The surface we are covering is a loop and the helices beside it, where acidic side chains lie next to a patch of aromatic rings. It belongs to dUTP diphosphatase from Planococcus, and our binder is a nanobody that approaches mainly through its CDR2 loop.

Here is the target: MELSALFEKQQQLEAEIERNHPVRPGENRLKKQLLALIVELAEAANDWRGFKYWSVDQEAKETLLEEYCDVLHLFLAIGLRIGKTELPEGFVMLASEDVEDCLLDIFEEVPQIEWSSYCWNFSFYRFLELGDLLGFNWEQISDAYMAKHEINWQRQEAGY

And here is the starting nanobody: DVQLVESGGGLVNPGGSLRLSCAASGRISDRTTMGWFRQAPGKEREFVVAIYRRLARYDAVSLEGRFTISRDNAKNTVYLQINSLRPEDTAVYYCASGSDPDLDDAVYEEEWDYWGQGTLVTVSS

Here is the predicted structure of the unmutated complex.
């Protein structure tokens, strides 16, 4: 499944969310989405477990892919809010094999999206690299995204 | 207050390689956007590549993976590795820096704040 198809699916969900929960006067919904992304990224890091130097158990949890996809949903939602619906050609993330540096870069850059939409491009490219570093292929990621999308869609239809 | 000094240019045979360096003096951060342009004889200056932190944007397919940018933040230096040199790569190569992390607009010269004096690359025929 191509990334453009995921954006289309996310757009349908965002429209339904907006219908059920309209943005109120004075609300900064982008800031709320950025905070939600940071929280979900922290949950993914907790499932990864590799930074827990104090623990004898540093193996990733089986739920890591699901947590990764929760972050993906928010990246797509934020992208749509700021007018991003694709990744331009010609961009290359310079090689990195350090999951901790990858996570820290994303944590640092995501808050800056409020002030510069390009920070979304950097953050999202870095996040896609994180998926590769965690050992996920695109088929796994897109399948997990679609499973979660269906759950999120049903919640909106039920009045959530 | 940023000064940019390019080096590493010279005369090379076709098929050869060069590594250009751009050393920044003055205050820059890892969030400073750095880039390379080139100007062939009788042509307008054209965009080659820009980098913001670890994300690079290369010009069009015409570079075909022969150009590689890298960054050494500890030395405030950006490098351009040019492999498989061709006569059409003959140009003055300019380093530039900017404050805007938006690489979508990096192709436009007016988006850059500071420029180096350039380093000449000549590929013999």

All structures and binding effects here are model predictions, so experiments might show something different. Numbering runs sequentially along each chain, without an antibody scheme. Each design is made from the best one so far, which we call the parent.

## Design 1: Arg53Trp

The binder's Arg53, in CDR2, forms salt bridges with target Asp105, Glu108 and Glu109 and rests against Phe122. With Arg53Trp in place, the binder is predicted to bind worse than its parent. The ring lies against target Asp105, Glu109 and Phe122, but the bridges go, as does binder Tyr52's hydrogen bond to Glu109. In this pose, packing apparently cannot repay those losses.

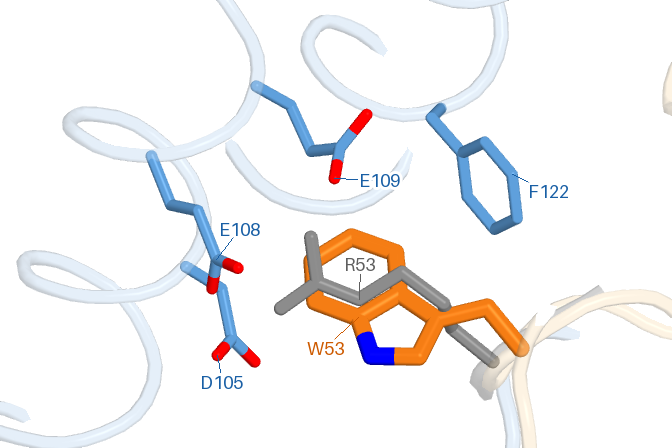
Arg53Trp, with the old side chain gray, the new one orange, and target Asp105, Glu108, Glu109 and Phe122 blue. In every panel, a dashed line is a polar contact in that particular model; only those that persist from model to model count as bonds in the text.

## Design 2: Leu55Val

Further along CDR2, Leu55 nestles among target Phe91, Met93, Tyr118, Phe122 and Tyr125. Predicted binding with Leu55Val worsens sharply, and no reliable pose emerges. Valine is shorter and branches next to the backbone, so it may fit this hydrophobic pocket poorly.

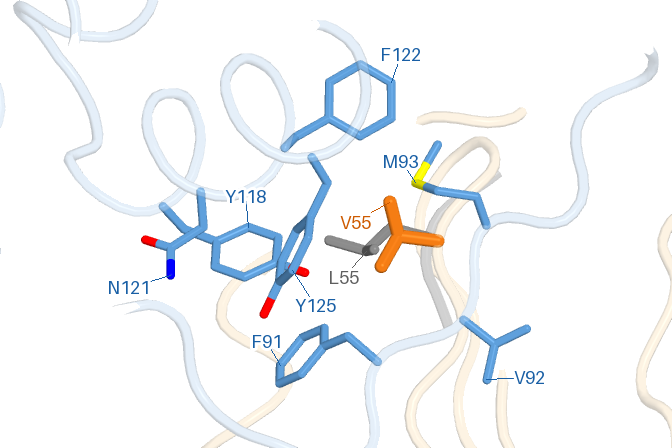
Leu55Val among target residues including Phe91, Met93, Tyr118, Phe122 and Tyr125.

## Design 3: Arg31Pro+Tyr52Asp+Arg54Lys

Arg31, in CDR1, pairs with target Glu108 and Glu109. Binder Tyr52 hydrogen-bonds to target Glu109 and touches Tyr118 and Phe122, while binder Arg54 bonds backbone to backbone with target Leu94, near the like-charged Arg126. So, variant versus parent: the variant is predicted to bind far more weakly. Its placement is uncertain. Losing a positive charge and adding a negative one beside an acidic patch could explain this, though we cannot single out one replacement.

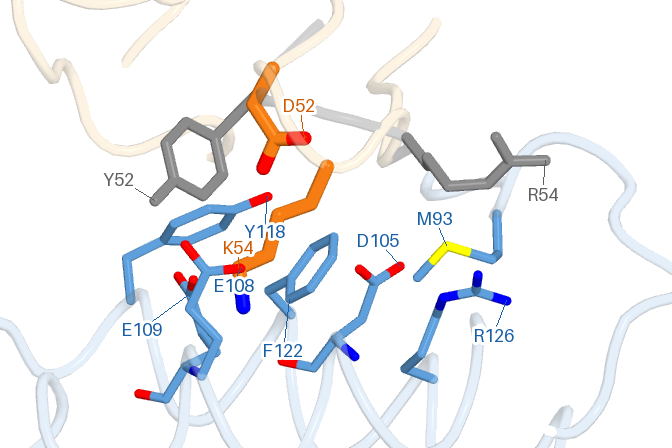
Arg54Lys and Tyr52Asp laid onto the parent's pose, near target Glu109, Tyr118, Phe122 and Arg126.

## Design 4: Arg31Lys

Now only Arg31 changes, the binder's partner for target Glu108 and Glu109. The binder with Arg31Lys is expected to bind about as avidly as the parent, which we keep. Lysine bridges to Glu108 alone, suggesting that a positive charge there does most of this position's job.

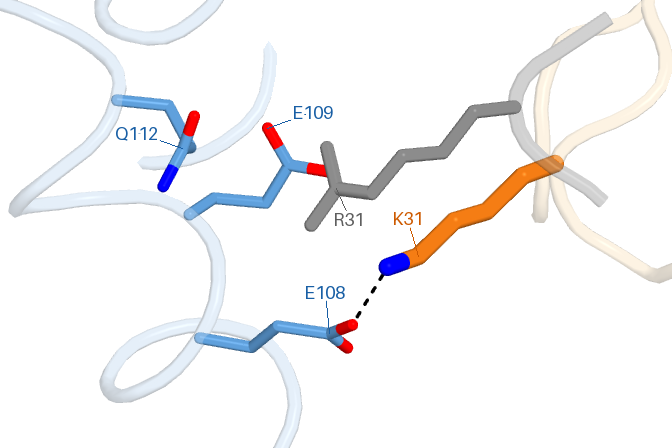
Arg31Lys beside target Glu108, Glu109 and Gln112.

## Design 5: Ala56Pro

The backbone of CDR2's Ala56 hydrogen-bonds to that of target Val92. Once Ala56Pro is made, the modelled interaction is badly undermined, with no dependable pose. Proline lacks an amide hydrogen and restricts the backbone, and either feature could spoil this pairing.

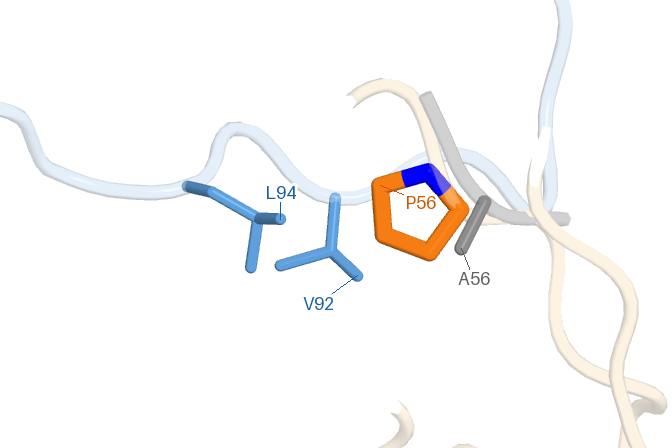
Ala56Pro beside target Val92 and Leu94.

## Design 6: Leu55Phe+Tyr58Leu+Leu103Met

Binder Leu55 fills the hydrophobic pocket, Tyr58 touches target Val92 and pairs backbones with Gly90, and CDR3's Leu103 leans on target Phe91 and Tyr118. With all three replaced, the binder is expected to bind worse. Yet those contacts survive, and its Phe55 even reaches target Val92. The contacts do not explain the decline.

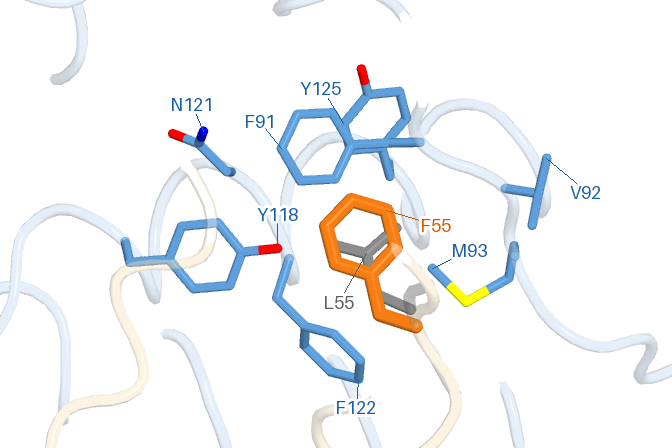
Leu55Phe among target residues including Phe91, Val92, Met93, Tyr118 and Phe122.

## Design 7: Ala56Leu

We return to binder Ala56 and its backbone bond with target Val92. Computed binding with Ala56Leu worsens. The bond remains and leucine reaches target Leu94, but binder Ile51 loses that same contact, and binder Tyr52 no longer nestles against target Glu109 and Phe122. The extra bulk probably unsettles its neighbours.

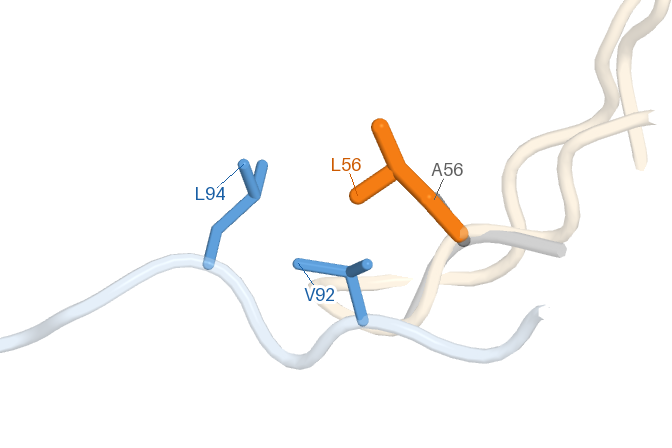
Ala56Leu beside target Val92 and Leu94.

## Design 8: Ser99Gly

Ser99, in CDR3, has no lasting contact with the target. Set against the parent, the Ser99Gly variant is predicted to bind more tightly, and it becomes our new parent.

Glycine makes no steady contact either. Elsewhere, binder Asp102 gains a hydrogen bond to target Asn121, and binder Arg54 gains one to the backbone of target Leu94 and touches Ser96, although binder Tyr52 loses its packing against Glu109. Glycine's flexibility may let the loops settle more comfortably.

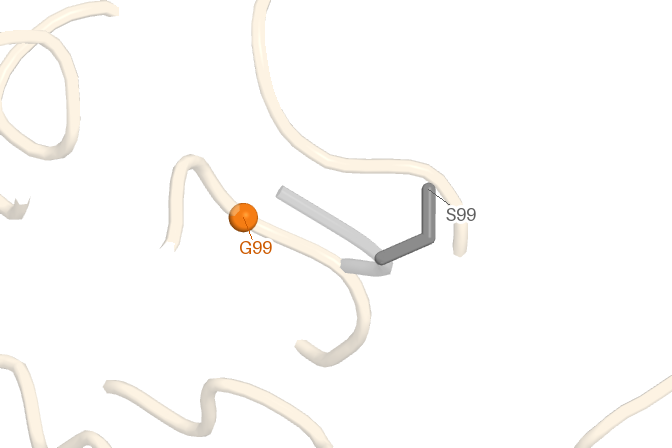
Ser99Gly, with the old binder laid onto the new pose and no target residue close enough to draw.

## Design 9: Arg53Trp+Tyr58Leu+Gly98Thr

In the binder, Arg53 bridges to the acidic patch, Tyr58 lies along target Gly90 and Val92, and CDR3's Gly98 makes no regular contact. With these replacements, the binder is expected to bind far less avidly than the parent. There is no trustworthy pose to inspect. Lost salt bridges and a more constrained CDR3 might both contribute.

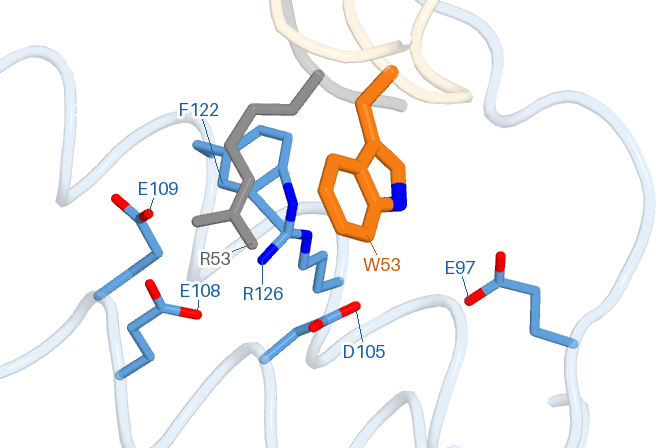
Arg53Trp with target Glu97, Asp105, Glu108, Glu109, Phe122 and Arg126.

## Design 10: Tyr58Leu

Here we isolate binder Tyr58, which rests on target Val92 and bonds to the backbone of Gly90. Once Tyr58Leu is made, the predicted interaction is weakened. Both contacts persist, so they offer no explanation, though in this pose a broad ring may cover Val92 better.

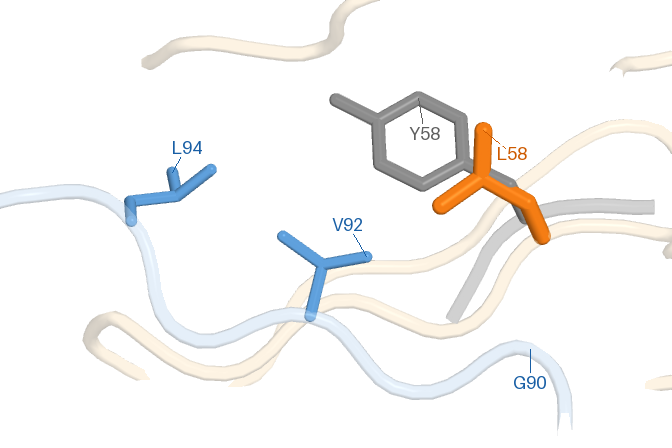
Tyr58Leu beside target Gly90, Val92 and Leu94.

## Design 11: Arg53Trp+Tyr58Leu+Ala106Ser

Again we replace binder Arg53 at the acidic patch and Tyr58 on the target's loop, now with Ala106, a CDR3 residue without a stable contact. With these in place, the binder is predicted to bind worse than the parent.

Its Trp53 touches target Glu109 and Tyr118, Leu58 keeps the loop contacts, and Ser106 stays uninvolved. Binder Arg54 takes over the bridges to target Asp105, Glu108 and Glu109, but binder Arg31 loses its bridges and Tyr52 its hydrogen bond. The compensation seems incomplete.

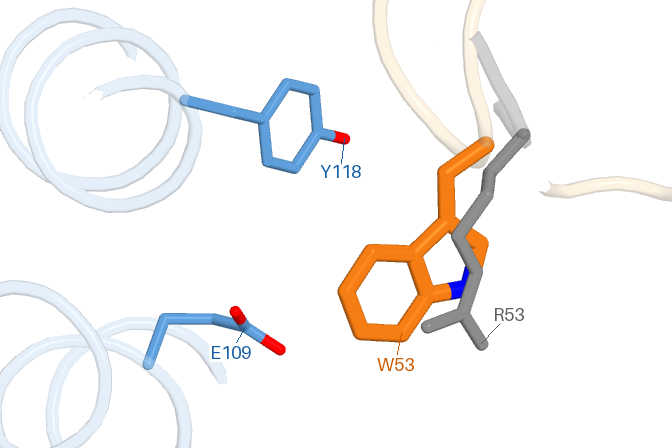
Arg53Trp near target Glu109 and Tyr118, with the old binder laid onto the new pose.

## Design 12: Ala56Ile

Binder Ala56, the backbone partner of target Val92, now becomes isoleucine. Modelled binding with Ala56Ile worsens. Like leucine, it keeps the bond and takes over target Leu94 from binder Ile51. In CDR3, Asp104 replaces Asp102 at target Asn121 and bridges to Lys84. Again, bulk here appears mostly to trade one contact for another.

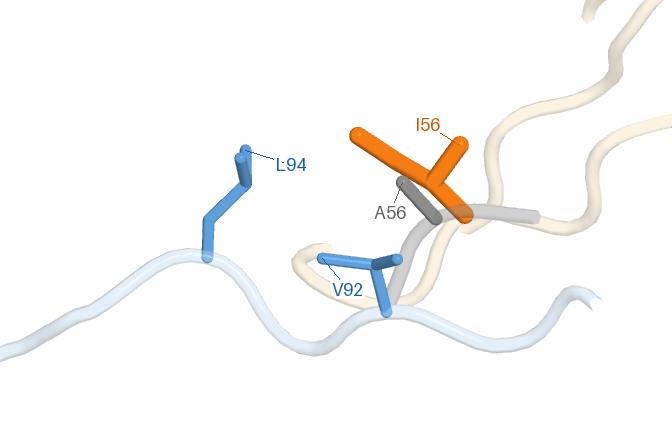
Ala56Ile beside target Val92 and Leu94.

## Design 13: Arg53Trp+Leu55Asn+Tyr58Leu

In the parent, Arg53 holds the acidic patch, Tyr58 meets target Gly90 and Val92, and Leu55 sits among target Phe91, Met93, Asn121, Phe122 and Tyr125. So, variant versus parent: the variant is predicted to bind more tightly, and we carry all three replacements forward.

The pose shifts. Binder Trp53 lies against target Glu108, Glu109, Gln112, Cys119 and Phe122, while binder Arg54 bridges to the acidic patch. Asn55 has no steady contact, and its neighbour Ala56 now meets target Phe91, Met93 and Phe122. Binder Leu58 touches Phe91 too. The backbone pairing slides by one residue, joining binder Arg57 to target Val92 and binder Asp59 to target Gly90. Along the way, target Glu109 loses its bonds to Arg31 and Tyr52, and target Leu94 loses Ile51.

Other designs containing Arg53Trp+Tyr58Leu fare worse, so perhaps asparagine helps release the old arrangement. We never see it alone, however, and the credit belongs to the combination.

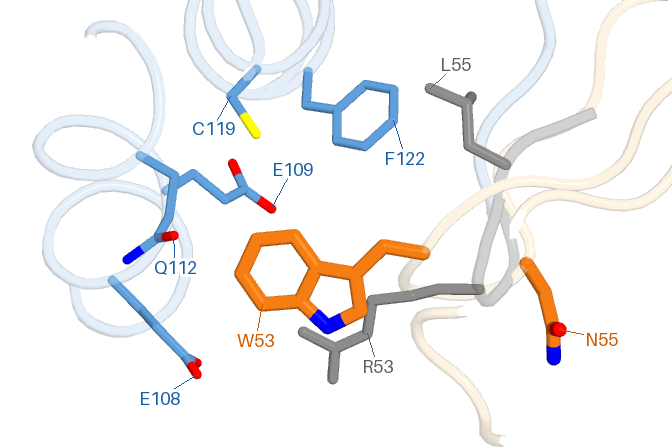
Arg53Trp and Leu55Asn with target Glu108, Glu109, Gln112, Cys119 and Phe122, the old binder laid onto the new pose.

## Design 14: Trp53Phe+Arg54Lys+Leu58Asp

Binder Trp53 spans the target's helices, Arg54 pairs with target Asp105, Glu108 and Glu109, and Leu58 touches target Phe91. With these replacements, the binder is expected to bind much less avidly than the parent. It cannot be placed with confidence. A smaller ring, lysine's more limited hydrogen bonding and a charge beside Phe91 are all possible causes.

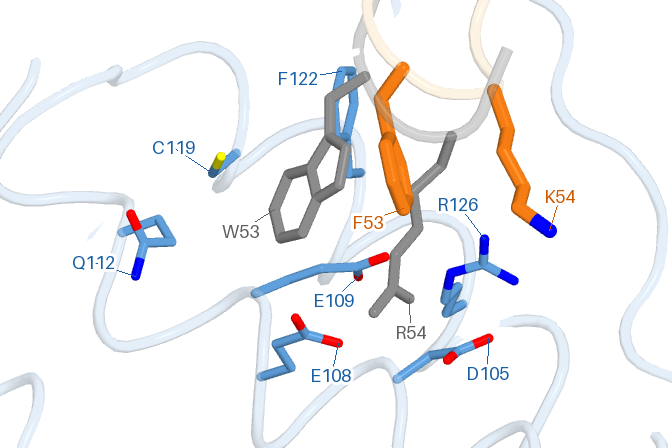
Arg54Lys and Trp53Phe laid onto the parent's pose, near target Asp105, Glu108, Glu109, Gln112, Cys119 and Phe122.

## Design 15: Arg31Asn+Pro101Phe+Leu103Glu

Binder Arg31 bridges to target Glu108. In CDR3, Pro101 grazes target Tyr118, and Leu103 sits against target Pro88, Phe91, Tyr118 and Asn121. Once these replacements are made, the computed interaction is severely undermined, leaving no clear pose. Putting glutamate into a largely nonpolar site is a likely cost, but we cannot separate it from the other changes.

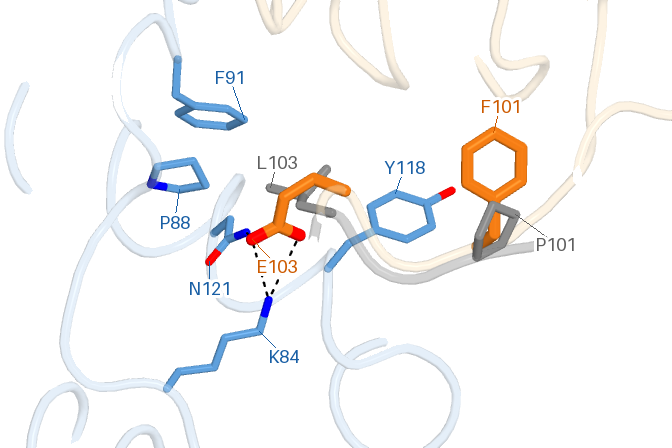
Leu103Glu and Pro101Phe with target Lys84, Pro88, Phe91, Tyr118 and Asn121.

## Design 16: Tyr52Asp+Pro101Leu+Asp102Thr

Binder Tyr52 rests on target Tyr118 and Phe122, and Pro101 brushes Tyr118. Binder Asp102 bridges to target Lys84 and hydrogen-bonds to Ser117. With all three replaced, the binder is predicted to bind far worse.

Its Asp52 hydrogen-bonds to target Tyr118, Thr102 touches that ring, and Leu101 finds no steady partner. Binder Asp104 picks up target Lys84 and Asn121, but Arg54 loses its bridges to target Asp105 and Glu108, and Leu103 leaves target Pro88. The lost aromatic packing and charge pairing probably outweigh the gains.

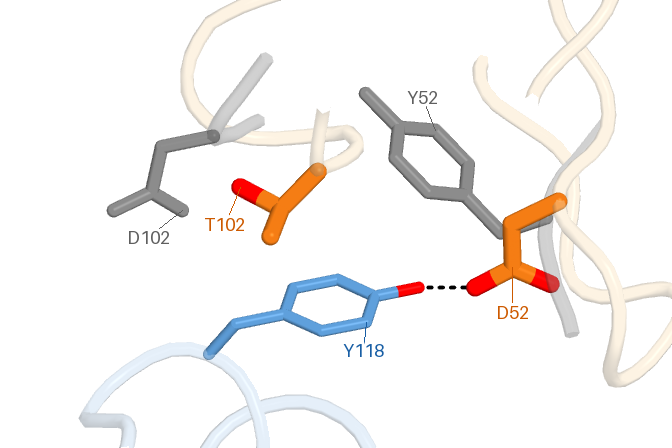
Asp102Thr and Tyr52Asp near target Tyr118, with the old binder laid onto the new pose.

## What this target wants

Our best design is design 13, which carries Arg53Trp+Leu55Asn+Tyr58Leu+Ser99Gly. It is predicted to bind far better than the start, with a confidently modelled interface.

Here is its sequence: DVQLVESGGGLVNPGGSLRLSCAASGRISDRTTMGWFRQAPGKEREFVVAIYWRNARLDAVSLEGRFTISRDNAKNTVYLQINSLRPEDTAVYYCASGGDPDLDDAVYEEEWDYWGQGTLVTVSS

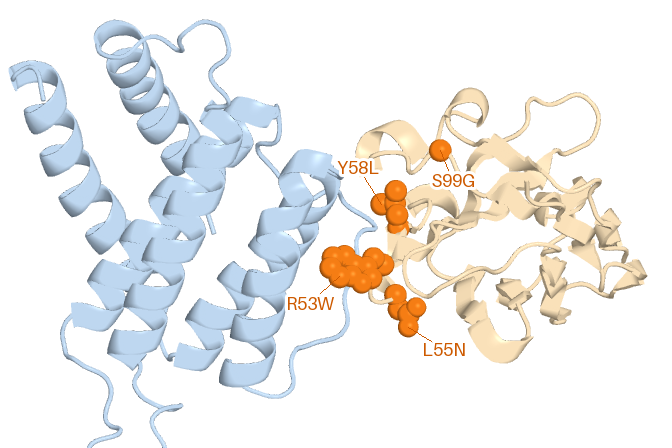
The whole final complex, with the target pale blue, the binder pale orange, and side chains that differ from the start as orange spheres.

The predictions favor positive charge facing target Asp105, Glu108 and Glu109, supplied here by binder Arg54 with help from Arg31. They favor aromatic and hydrophobic cover over target Phe91, Tyr118 and Phe122, from binder Tyr52, Trp53, Ala56, Leu58 and Leu103. Binder positions 57 and 59 pair through their backbones with target Val92 and Gly90. In CDR3, an acid at 102 meets target Lys84, and glycine at 99 appears to help indirectly.

In the starting arrangement, the predictions disfavor valine at binder position 55 and proline or bulky aliphatic side chains at 56. Combinations that put an acid at binder position 52, 58 or 103, against the aromatic patch, all fare very poorly. And the preferences depend on context: tryptophan at 53 and leucine at 58 each weaken predicted binding alone, yet are favored together with asparagine at 55, in a shifted pose that still gives the acidic patch an arginine.